Binder mutations against a DUF433 domain-containing protein

The surface to be covered is mostly helical, with a few strand and loop residues at its edges. It mixes two characters: greasy side chains that offer packing, and acidic side chains that offer partners for positive charge. It belongs to a bacterial DUF433 domain-containing protein, and the binder is a minibinder of 89 residues that meets it with three helices and a loop. Nothing described here has been made or assayed: the structures are computed models, and every effect on binding is a prediction.

Target sequence: MAAPHIPDPLITTSSDRLSGTPVFAGTRVPIQTLIDYLEAGDTLDEFLKDFPSVSREHAIAVLELAKSALLTKAVAA

Starting binder sequence: GPLSPPEAKAAAKAAERAALEQMPDPDVPEDVDPGEAWNALLVEATGDPKPREPRSVEGLPGRVLRRLYRQLRFLLRRAKRVLKRRRAQ

In silico complex, binder last:
């Protein structure tokens, strides 16, 4: 049993990536997979059930980071 | 096939995303703030109605930040649709 934690950094590139696909740090789960779940209207809990290597706190931290990415000058739409 | 059930579900969602890319977007108000749209989506996804503060990107390499943004563009489209739906009810 491993306790959930929020790694530092939150996101790394996968060793099996195509062009450095971002993954949840310490896992092989792409950030894109979470994005796809939410895009389809699924809940965070459904994603976590399907990919238990990602803790809820880790997923929420990544979503908060995504908001910051959207708000920076470099990536603001 | 060899995909686990979660992997098959993820593959189906990627196909849905690709199909949505071929459709015209619905009307989204041009003054929709990306942060508000993101908050609305996060509330819907987590069931927590509290707005969340942005997390600091200090120390995050710019290349990772730009890669994350590219992957978020489809989610941003849904976030804007969610916010539009909430405002219309």
């Amino acid at each position: 049993m491993a306790a959930p934690h929020i790694p530092d950094p939150l996101i790394t590139t996968s060793s099996d990536r195509l062009s450095g696909t971002p993954v949840f740090a310490g896992t092989r789960v792409p950030i894109q997979t979470l994005i796809d779940y939410l895009e389809a209207g699924d809940t965070l809990d459904e994603f976590l059930k399907d990919f238990p290597s990602v803790s809820r706190e880790h997923a929420i931290a990544v979503l908060e980071l995504a908001k910051s990415a959207l708000l920076t000058k470099a990536v603001a739409a | 096939g060899p995909l686990s059930p979660p992997e098959a579900k993820a593959a189906a969602k990627a196909a849905e995303r690709a199909a949505l890319e071929q459709m015209p977007d619905p009307d989204v108000p041009e003054d929709v703030d990306p942060g508000e749209a993101w908050n609305a989506l996060l509330v819907e996804a987590t069931g927590d109605p509290k707005p969340r503060e942005p997390r600091s990107v200090e120390g995050l390499p710019g290349r990772v930040l730009r890669r994350l943004y590219r992957q978020l563009r489809f989610l941003l489209r849904r976030a804007k649709r969610v916010l539009k739906r909430r405002r219309a009810q």

In the starting model, binder helix 1 lies near the target's acidic Asp36, Asp42, Glu46 and Asp50, bringing Lys9, Lys13 and Arg17. Helix 2 sets Trp38 and Asn39 against target residues Leu63 to Leu70. The loop places Arg52 and Arg55 beside target Glu64, and helix 3 lays Leu72 and Leu75 on target Ile35. Each variant below is compared with the parent sequence, the best design so far.

What happens when two helix 1 residues become leucine, in the variant P6L + A14L? Predicted binding is essentially unchanged, so the parent sequence stays as it is. Leu6 still packs on target Asp50, as Pro6 does, and residue 14 stays at the edge of the interface, near Gln32 and Asp36. Lys9 loses its packing on Tyr37. Little of the contact pattern moves, which fits the flat result.

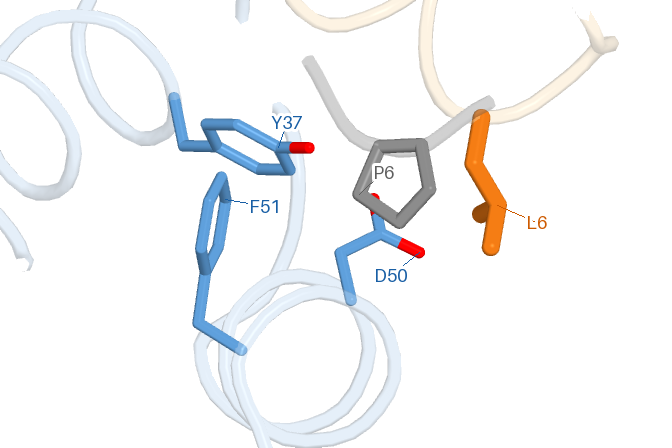
P6L close-up, with the old side chain gray, the new one orange and target residues Tyr37, Asp50 and Phe51 blue. Here and below, any dashes link polar atoms that lie close in one sampled model; the text counts only contacts that most of the models share.

How does the design respond to P6E + R55V, one mutation at the start of helix 1 and one in the loop? It scores about level with the parent sequence in predicted binding, and neither mutation is kept. Glu6 touches target Asp50 and Phe51. Val55 gives up the salt bridge to Glu64 but still packs on Ala61, Glu64 and Leu65, and its backbone still hydrogen-bonds to Ser68. That remaining packing may offset the lost charge pair.

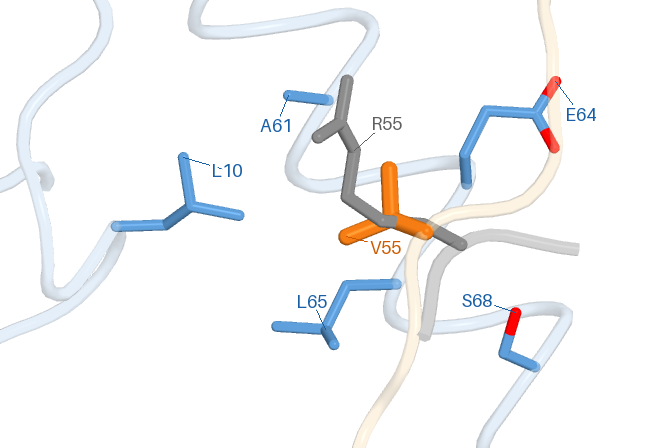
R55V close-up with target residues Leu10, Ala61, Glu64, Leu65 and Ser68.

What does reversing a charge on helix 1 do, in the single mutation E16R? It is predicted to boost binding, and Arg16 is carried forward in the new parent sequence. Glu16 has no steady contact with the target, whereas Arg16 forms a salt bridge with target Glu39. Binder Phe74 also comes to pack on Glu39. Since this mutation stands alone, the gain belongs to it, and the likely reason is the attraction between opposite charges.

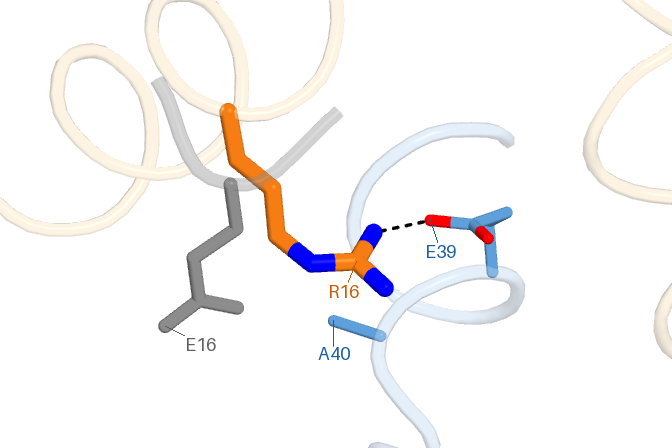
E16R close-up with target residues Glu39 and Ala40.

Can a greasy side chain replace a polar one on helix 2, as in N39V? This variant scores far below the parent sequence in predicted binding, and Asn39 stays. Asn39 hydrogen-bonds to target Lys67. With Val39 the model no longer settles on a trustworthy placement, so there are no new contacts to compare. Valine's side chain cannot hydrogen-bond, which probably matters here.

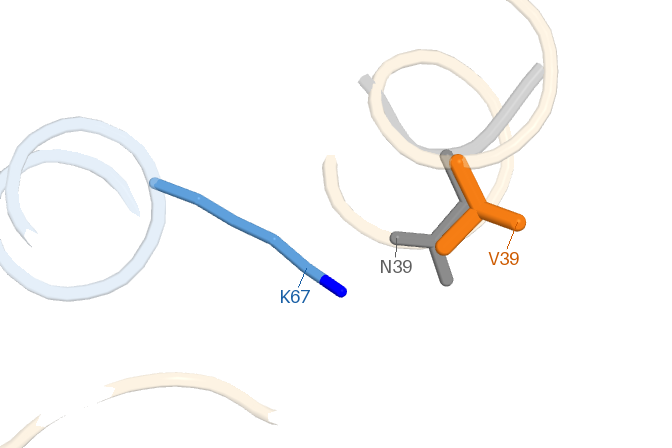
N39V close-up with target residue Lys67.

What is the effect of K9S + L75Y, which changes helix 1 and helix 3 together? Predicted binding is greatly reduced, and the parent sequence is retained. Lys9 packs on target Tyr37 and pairs with Asp50, while Leu75 packs on Ile35, Leu38 and Glu39. The variant has no reliable modelled pose. Serine cannot supply lysine's charge, and tyrosine is bulkier and more polar than leucine, but the pair does not show which change does the harm.

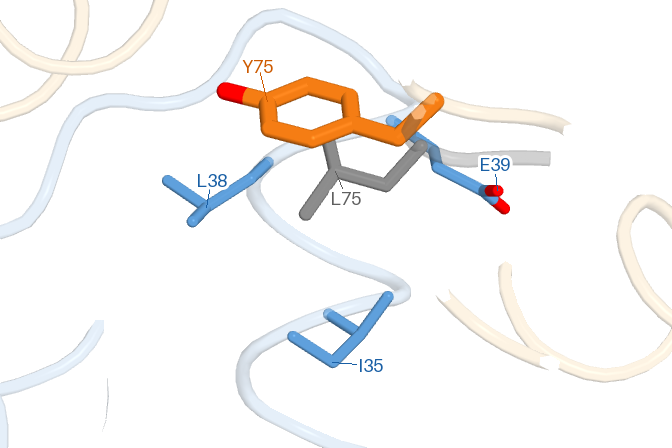
L75Y close-up with target residues Ile35, Leu38 and Glu39.

And if the same lysine becomes acidic while a loop residue turns greasy, in K9E + E53M? The pair is predicted to diminish binding severely, so neither mutation is adopted. Again the model gives no dependable pose. Glu9 would put a negative charge where Lys9 pairs with target Asp50, and repulsion is a plausible cause. Glu53 sits only at the margin, near Glu64, yet a contribution from Met53 cannot be excluded.

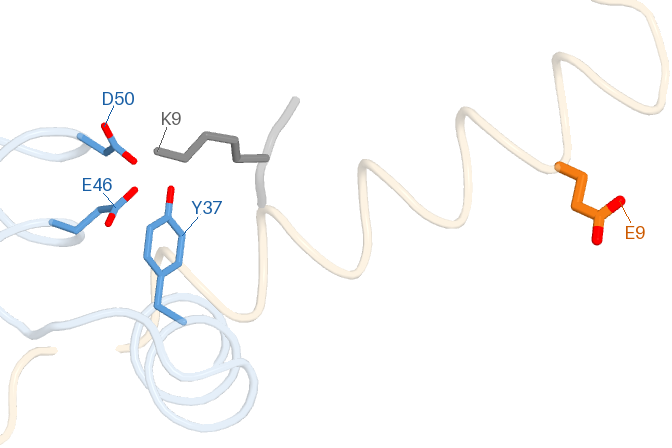
K9E, laid onto the parent's pose, with target residues Tyr37, Glu46 and Asp50.

What follows from A45S + R78M, on helices 2 and 3? Predicted binding is reduced, and the parent sequence does not change. Ser45 keeps the backbone-to-backbone hydrogen bond with target Leu44, and Met78 still packs on Glu39, as Arg78 does. Phe74 loses its contact with Glu39, while Arg55 gains packing on Leu65. Methionine lacks the positive charge that suits a neighbor like Glu39, which may contribute, though the two mutations are not separated.

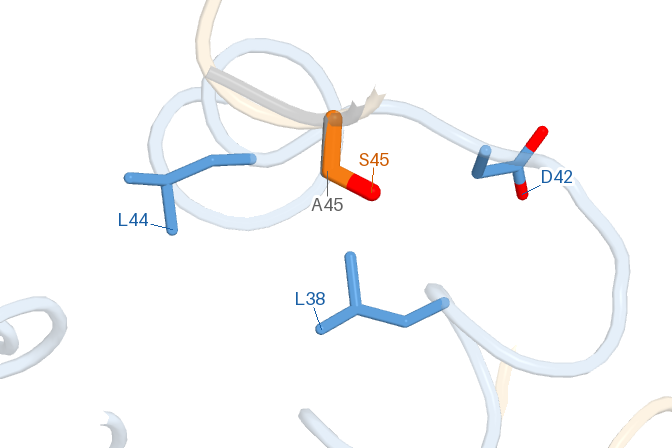
A45S close-up with target residues Leu38, Asp42 and Leu44.

How does helix 3 fare with Q71E + F74I? Predicted binding is improved, and Glu71 and Ile74 join Arg16 in the new parent sequence. Residue 71 still packs on target Gln32 but loses its hydrogen bond to it, and Ile74 keeps the packing on Glu39. Arg55 gains contact with Leu65, while Lys9 loses its packing on Tyr37. These mixed changes do not explain the gain, nor do they show which mutation earns it.

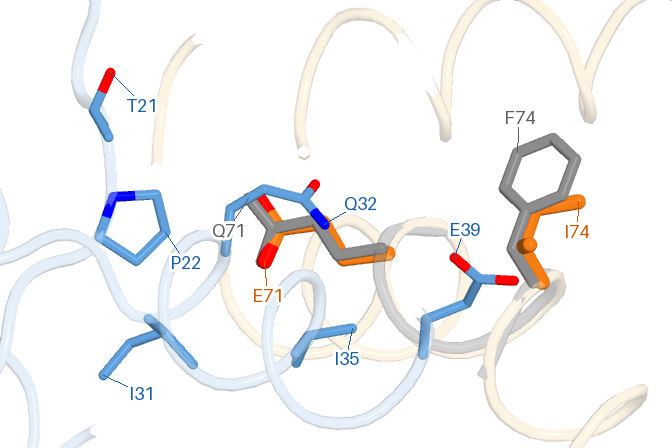
Q71E and F74I close-up with target residues Thr21, Pro22, Ile31, Gln32, Ile35 and Glu39.

Does a large aromatic in the loop, paired with a trimmed helix 3 residue, alter the picture in R52W + L72V? Predicted binding barely moves, and the parent sequence stands. Trp52 keeps packing on target Ile60 and its backbone hydrogen-bonds to Lys67, but the contact with Glu64 goes. Val72 still packs on Ile35 and Leu70, without Ala66. Gains and losses appear to balance.

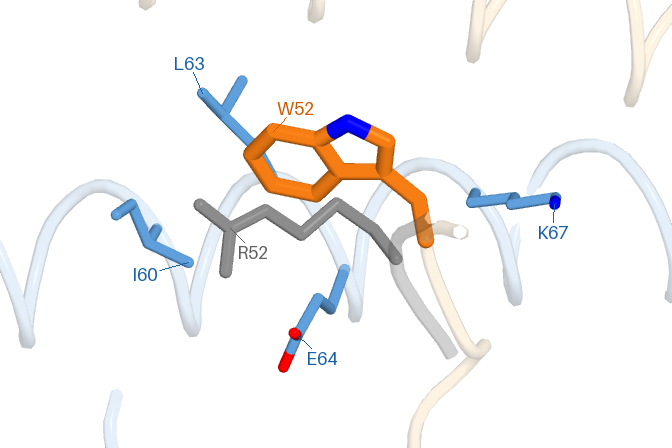
R52W close-up with target residues Ile60, Leu63, Glu64 and Lys67.

What if tyrosine enters at two places, in R16Y + W38Y? The variant scores far below the parent sequence in predicted binding, so Arg16 and Trp38 remain. Tyr16 loses the salt bridge with target Glu39 and the packing on Ala40. Tyr38 keeps the hydrogen bond to the backbone of Leu63 but packs only on Lys67, no longer on Leu63, Ala66 and Leu70. Lost charge pairing and a smaller ring both fit the drop.

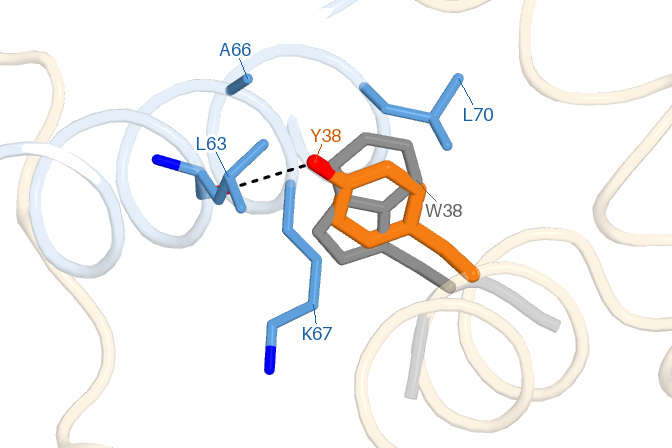
W38Y close-up with target residues Leu63, Ala66, Lys67 and Leu70.

Is a greasy, non-aromatic residue enough at that helix 2 position, in W38L alone? Predicted binding again falls a long way, and Trp38 is kept. Leu38 still packs on Lys67 and Leu70, but loses its packing on Leu63 and Ala66 and the hydrogen bond to Leu63's backbone. Here the loss can be assigned to position 38. Leucine is smaller than tryptophan, and its side chain cannot hydrogen-bond.

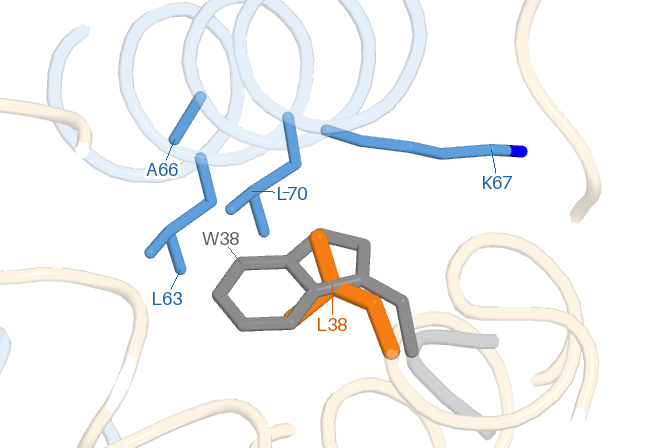
W38L close-up with target residues Leu63, Ala66, Lys67 and Leu70.

What does an aromatic do in the loop, in the single mutation R55Y? It is predicted to diminish binding, and Arg55 stays. Tyr55 keeps its packing on Ala61, Glu64 and Leu65 and even adds Leu10, but the salt bridge to Glu64 disappears, and Trp38 no longer packs on Leu63. The missing charge pair cannot be the whole story, because Val55 also lacks it and appears in a variant with unchanged predicted binding.

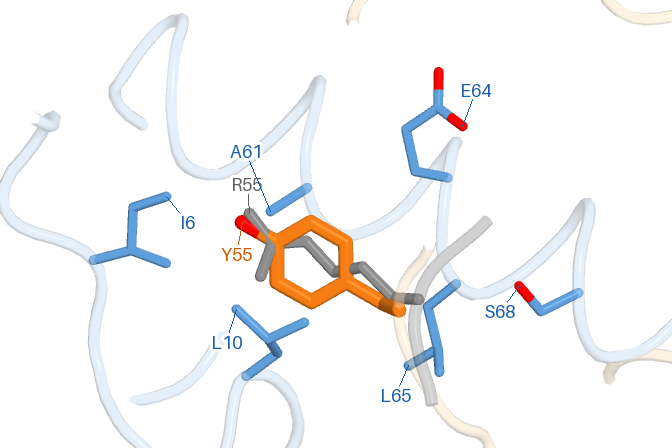
R55Y close-up with target residues Ile6, Leu10, Ala61, Glu64, Leu65 and Ser68.

How well does helix 2 accept G35A + A45E? Predicted binding drops sharply, and both original residues remain. Gly35 lies near target Lys67 and Leu71, while Ala45 packs on Leu38 and shares a backbone hydrogen bond with Leu44. No convincing pose is modelled for the variant. Placing a larger, charged glutamate beside two leucines is a plausible problem, but Ala35 may also play a part.

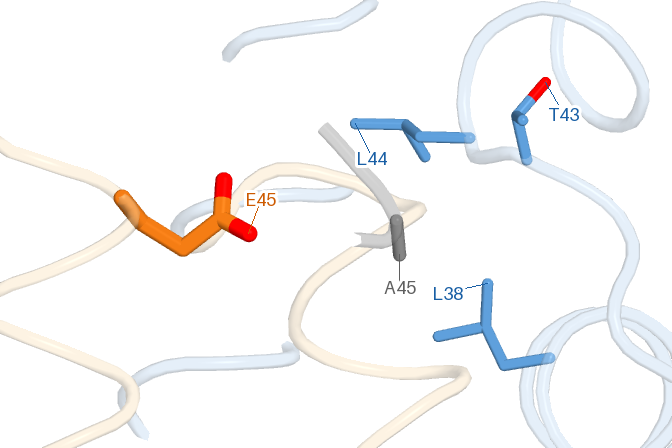
A45E, laid onto the parent's pose, with target residues Leu38, Thr43 and Leu44.

What happens when both loop arginines change, in R52H + R55Y? Predicted binding is strongly reduced, and the parent sequence holds. Arg52 packs on target Ile60 and Glu64, and Arg55 pairs with Glu64, but the variant has no pose firm enough to show what replaces these contacts. Tyr55 alone already lowers predicted binding, though less. Losing positive charge next to Glu64 may add to the harm.

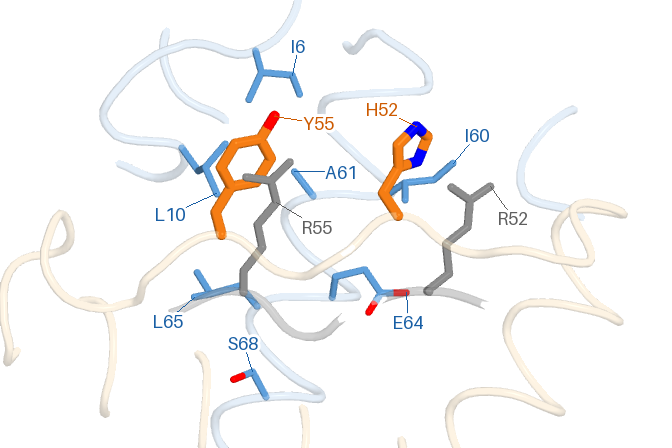
R52H and R55Y close-up with target residues Ile6, Leu10, Ile60, Ala61, Glu64, Leu65 and Ser68.

Would a small loop residue and a greasy helix 3 residue work together, in R52S + E71I? The variant scores far below the parent sequence in predicted binding, and Arg52 and Glu71 stay. Ser52 still touches target Glu64 but not Ile60. Ile71 keeps Gln32 and adds Ile35, so more greasy contact does not rescue the design. Trp38 also loses its hydrogen bond to Leu63's backbone. Serine's small size may matter, but the pair leaves this open.

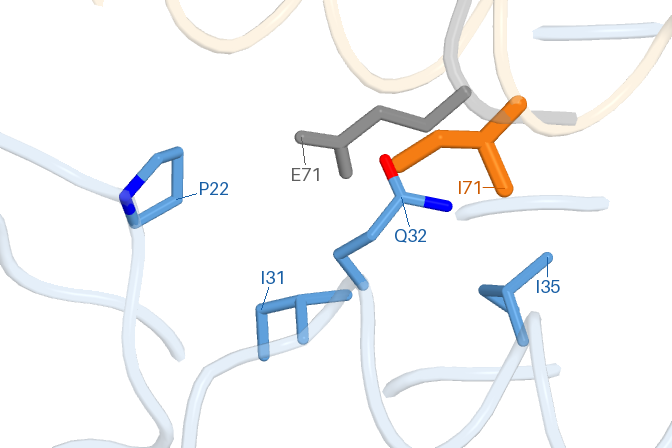
E71I close-up with target residues Pro22, Ile31, Gln32 and Ile35.

What if two arginines give way at once, in R17N + R67E? A large fall in predicted binding results, and neither mutation is taken up. Asn17 loses the salt bridge with target Asp36 and the packing on Gln32, touching Glu39 instead. Glu67 still packs on Pro22. New contacts from binder Val57 to Ala69 and from Leu68 to Ile31 do not compensate. Removing positive charge beside an acidic patch is the likeliest reason, though Glu67 may share the blame.

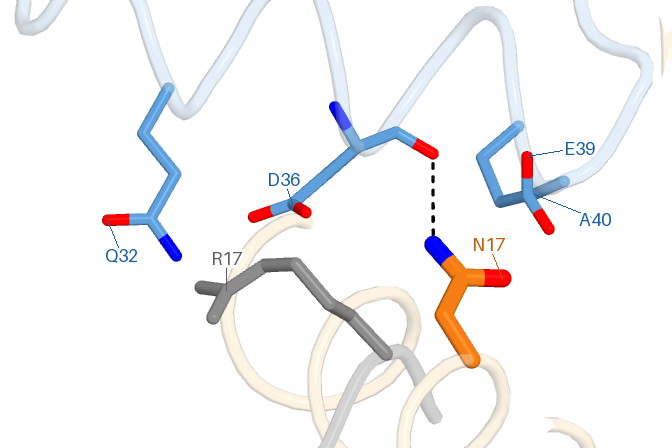
R17N close-up with target residues Gln32, Asp36, Glu39 and Ala40.

Finally, what do a loop proline and a smaller helix 3 residue bring, in E53P + L72A? The pair is predicted to boost binding, and Pro53 and Ala72 enter the parent sequence. Pro53 has no steady target contact. Ala72 keeps Ala66 and Leu70 but gives up Ile35. Elsewhere, Lys9 regains Tyr37, Thr46 reaches Ile60 and Leu68 reaches Leu65, while Trp38 loses Leu63 and Ile74 loses Glu39. The contacts do not settle why the balance is favorable.

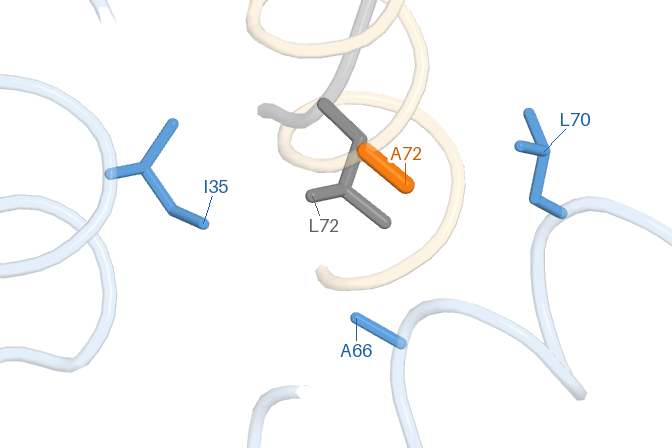
L72A close-up with target residues Ile35, Ala66 and Leu70.

This last variant is the best overall, and its predicted binding is far above the starting design's. It carries E16R + E53P + Q71E + L72A + F74I.

Final binder sequence: GPLSPPEAKAAAKAARRAALEQMPDPDVPEDVDPGEAWNALLVEATGDPKPRPPRSVEGLPGRVLRRLYREARILLRRAKRVLKRRRAQ

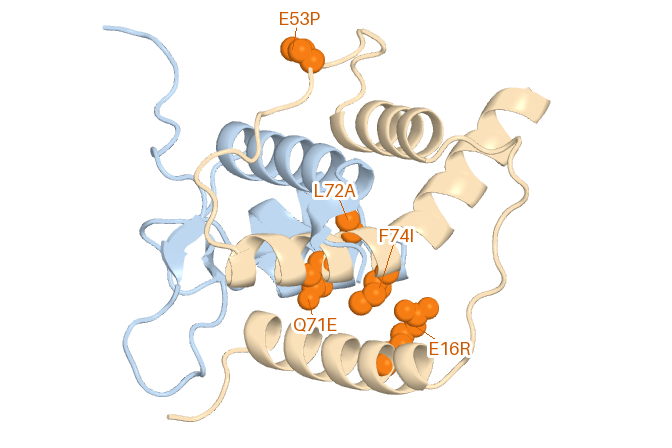
The whole final complex, with the target pale blue, the binder pale orange and the side chains that differ from the start shown as orange spheres.

What, then, does this target want from a binder? The predictions favor positive charge on helix 1, facing the target's acids. Arg16 opposite Glu39 has the clearest support; Lys9 near Asp50 and Arg17 near Asp36 look important too, though each was changed only alongside another residue. On helix 2, they favor a large aromatic that can hydrogen-bond at position 38, where leucine alone fails badly, and a polar asparagine at 39, facing Lys67. Position 45 seems to suit a small residue, with less certainty.

In the loop, arginine at 55 is favored over tyrosine, while valine is tolerated in one pairing. Position 52 is less clear: tryptophan passes in one pair, but histidine and serine each appear in poor ones. On helix 3, leucine at 75 suits the greasy ground around Ile35 and Leu38, and position 72 accepts smaller aliphatic residues. Glutamate at 71 belongs to a favorable pair even though it sits near Asp36, a reminder that contacts alone do not explain every result. The predictions advise against removing positive charge near the acidic patch, shrinking Trp38, or trading Asn39's hydrogen bond for grease.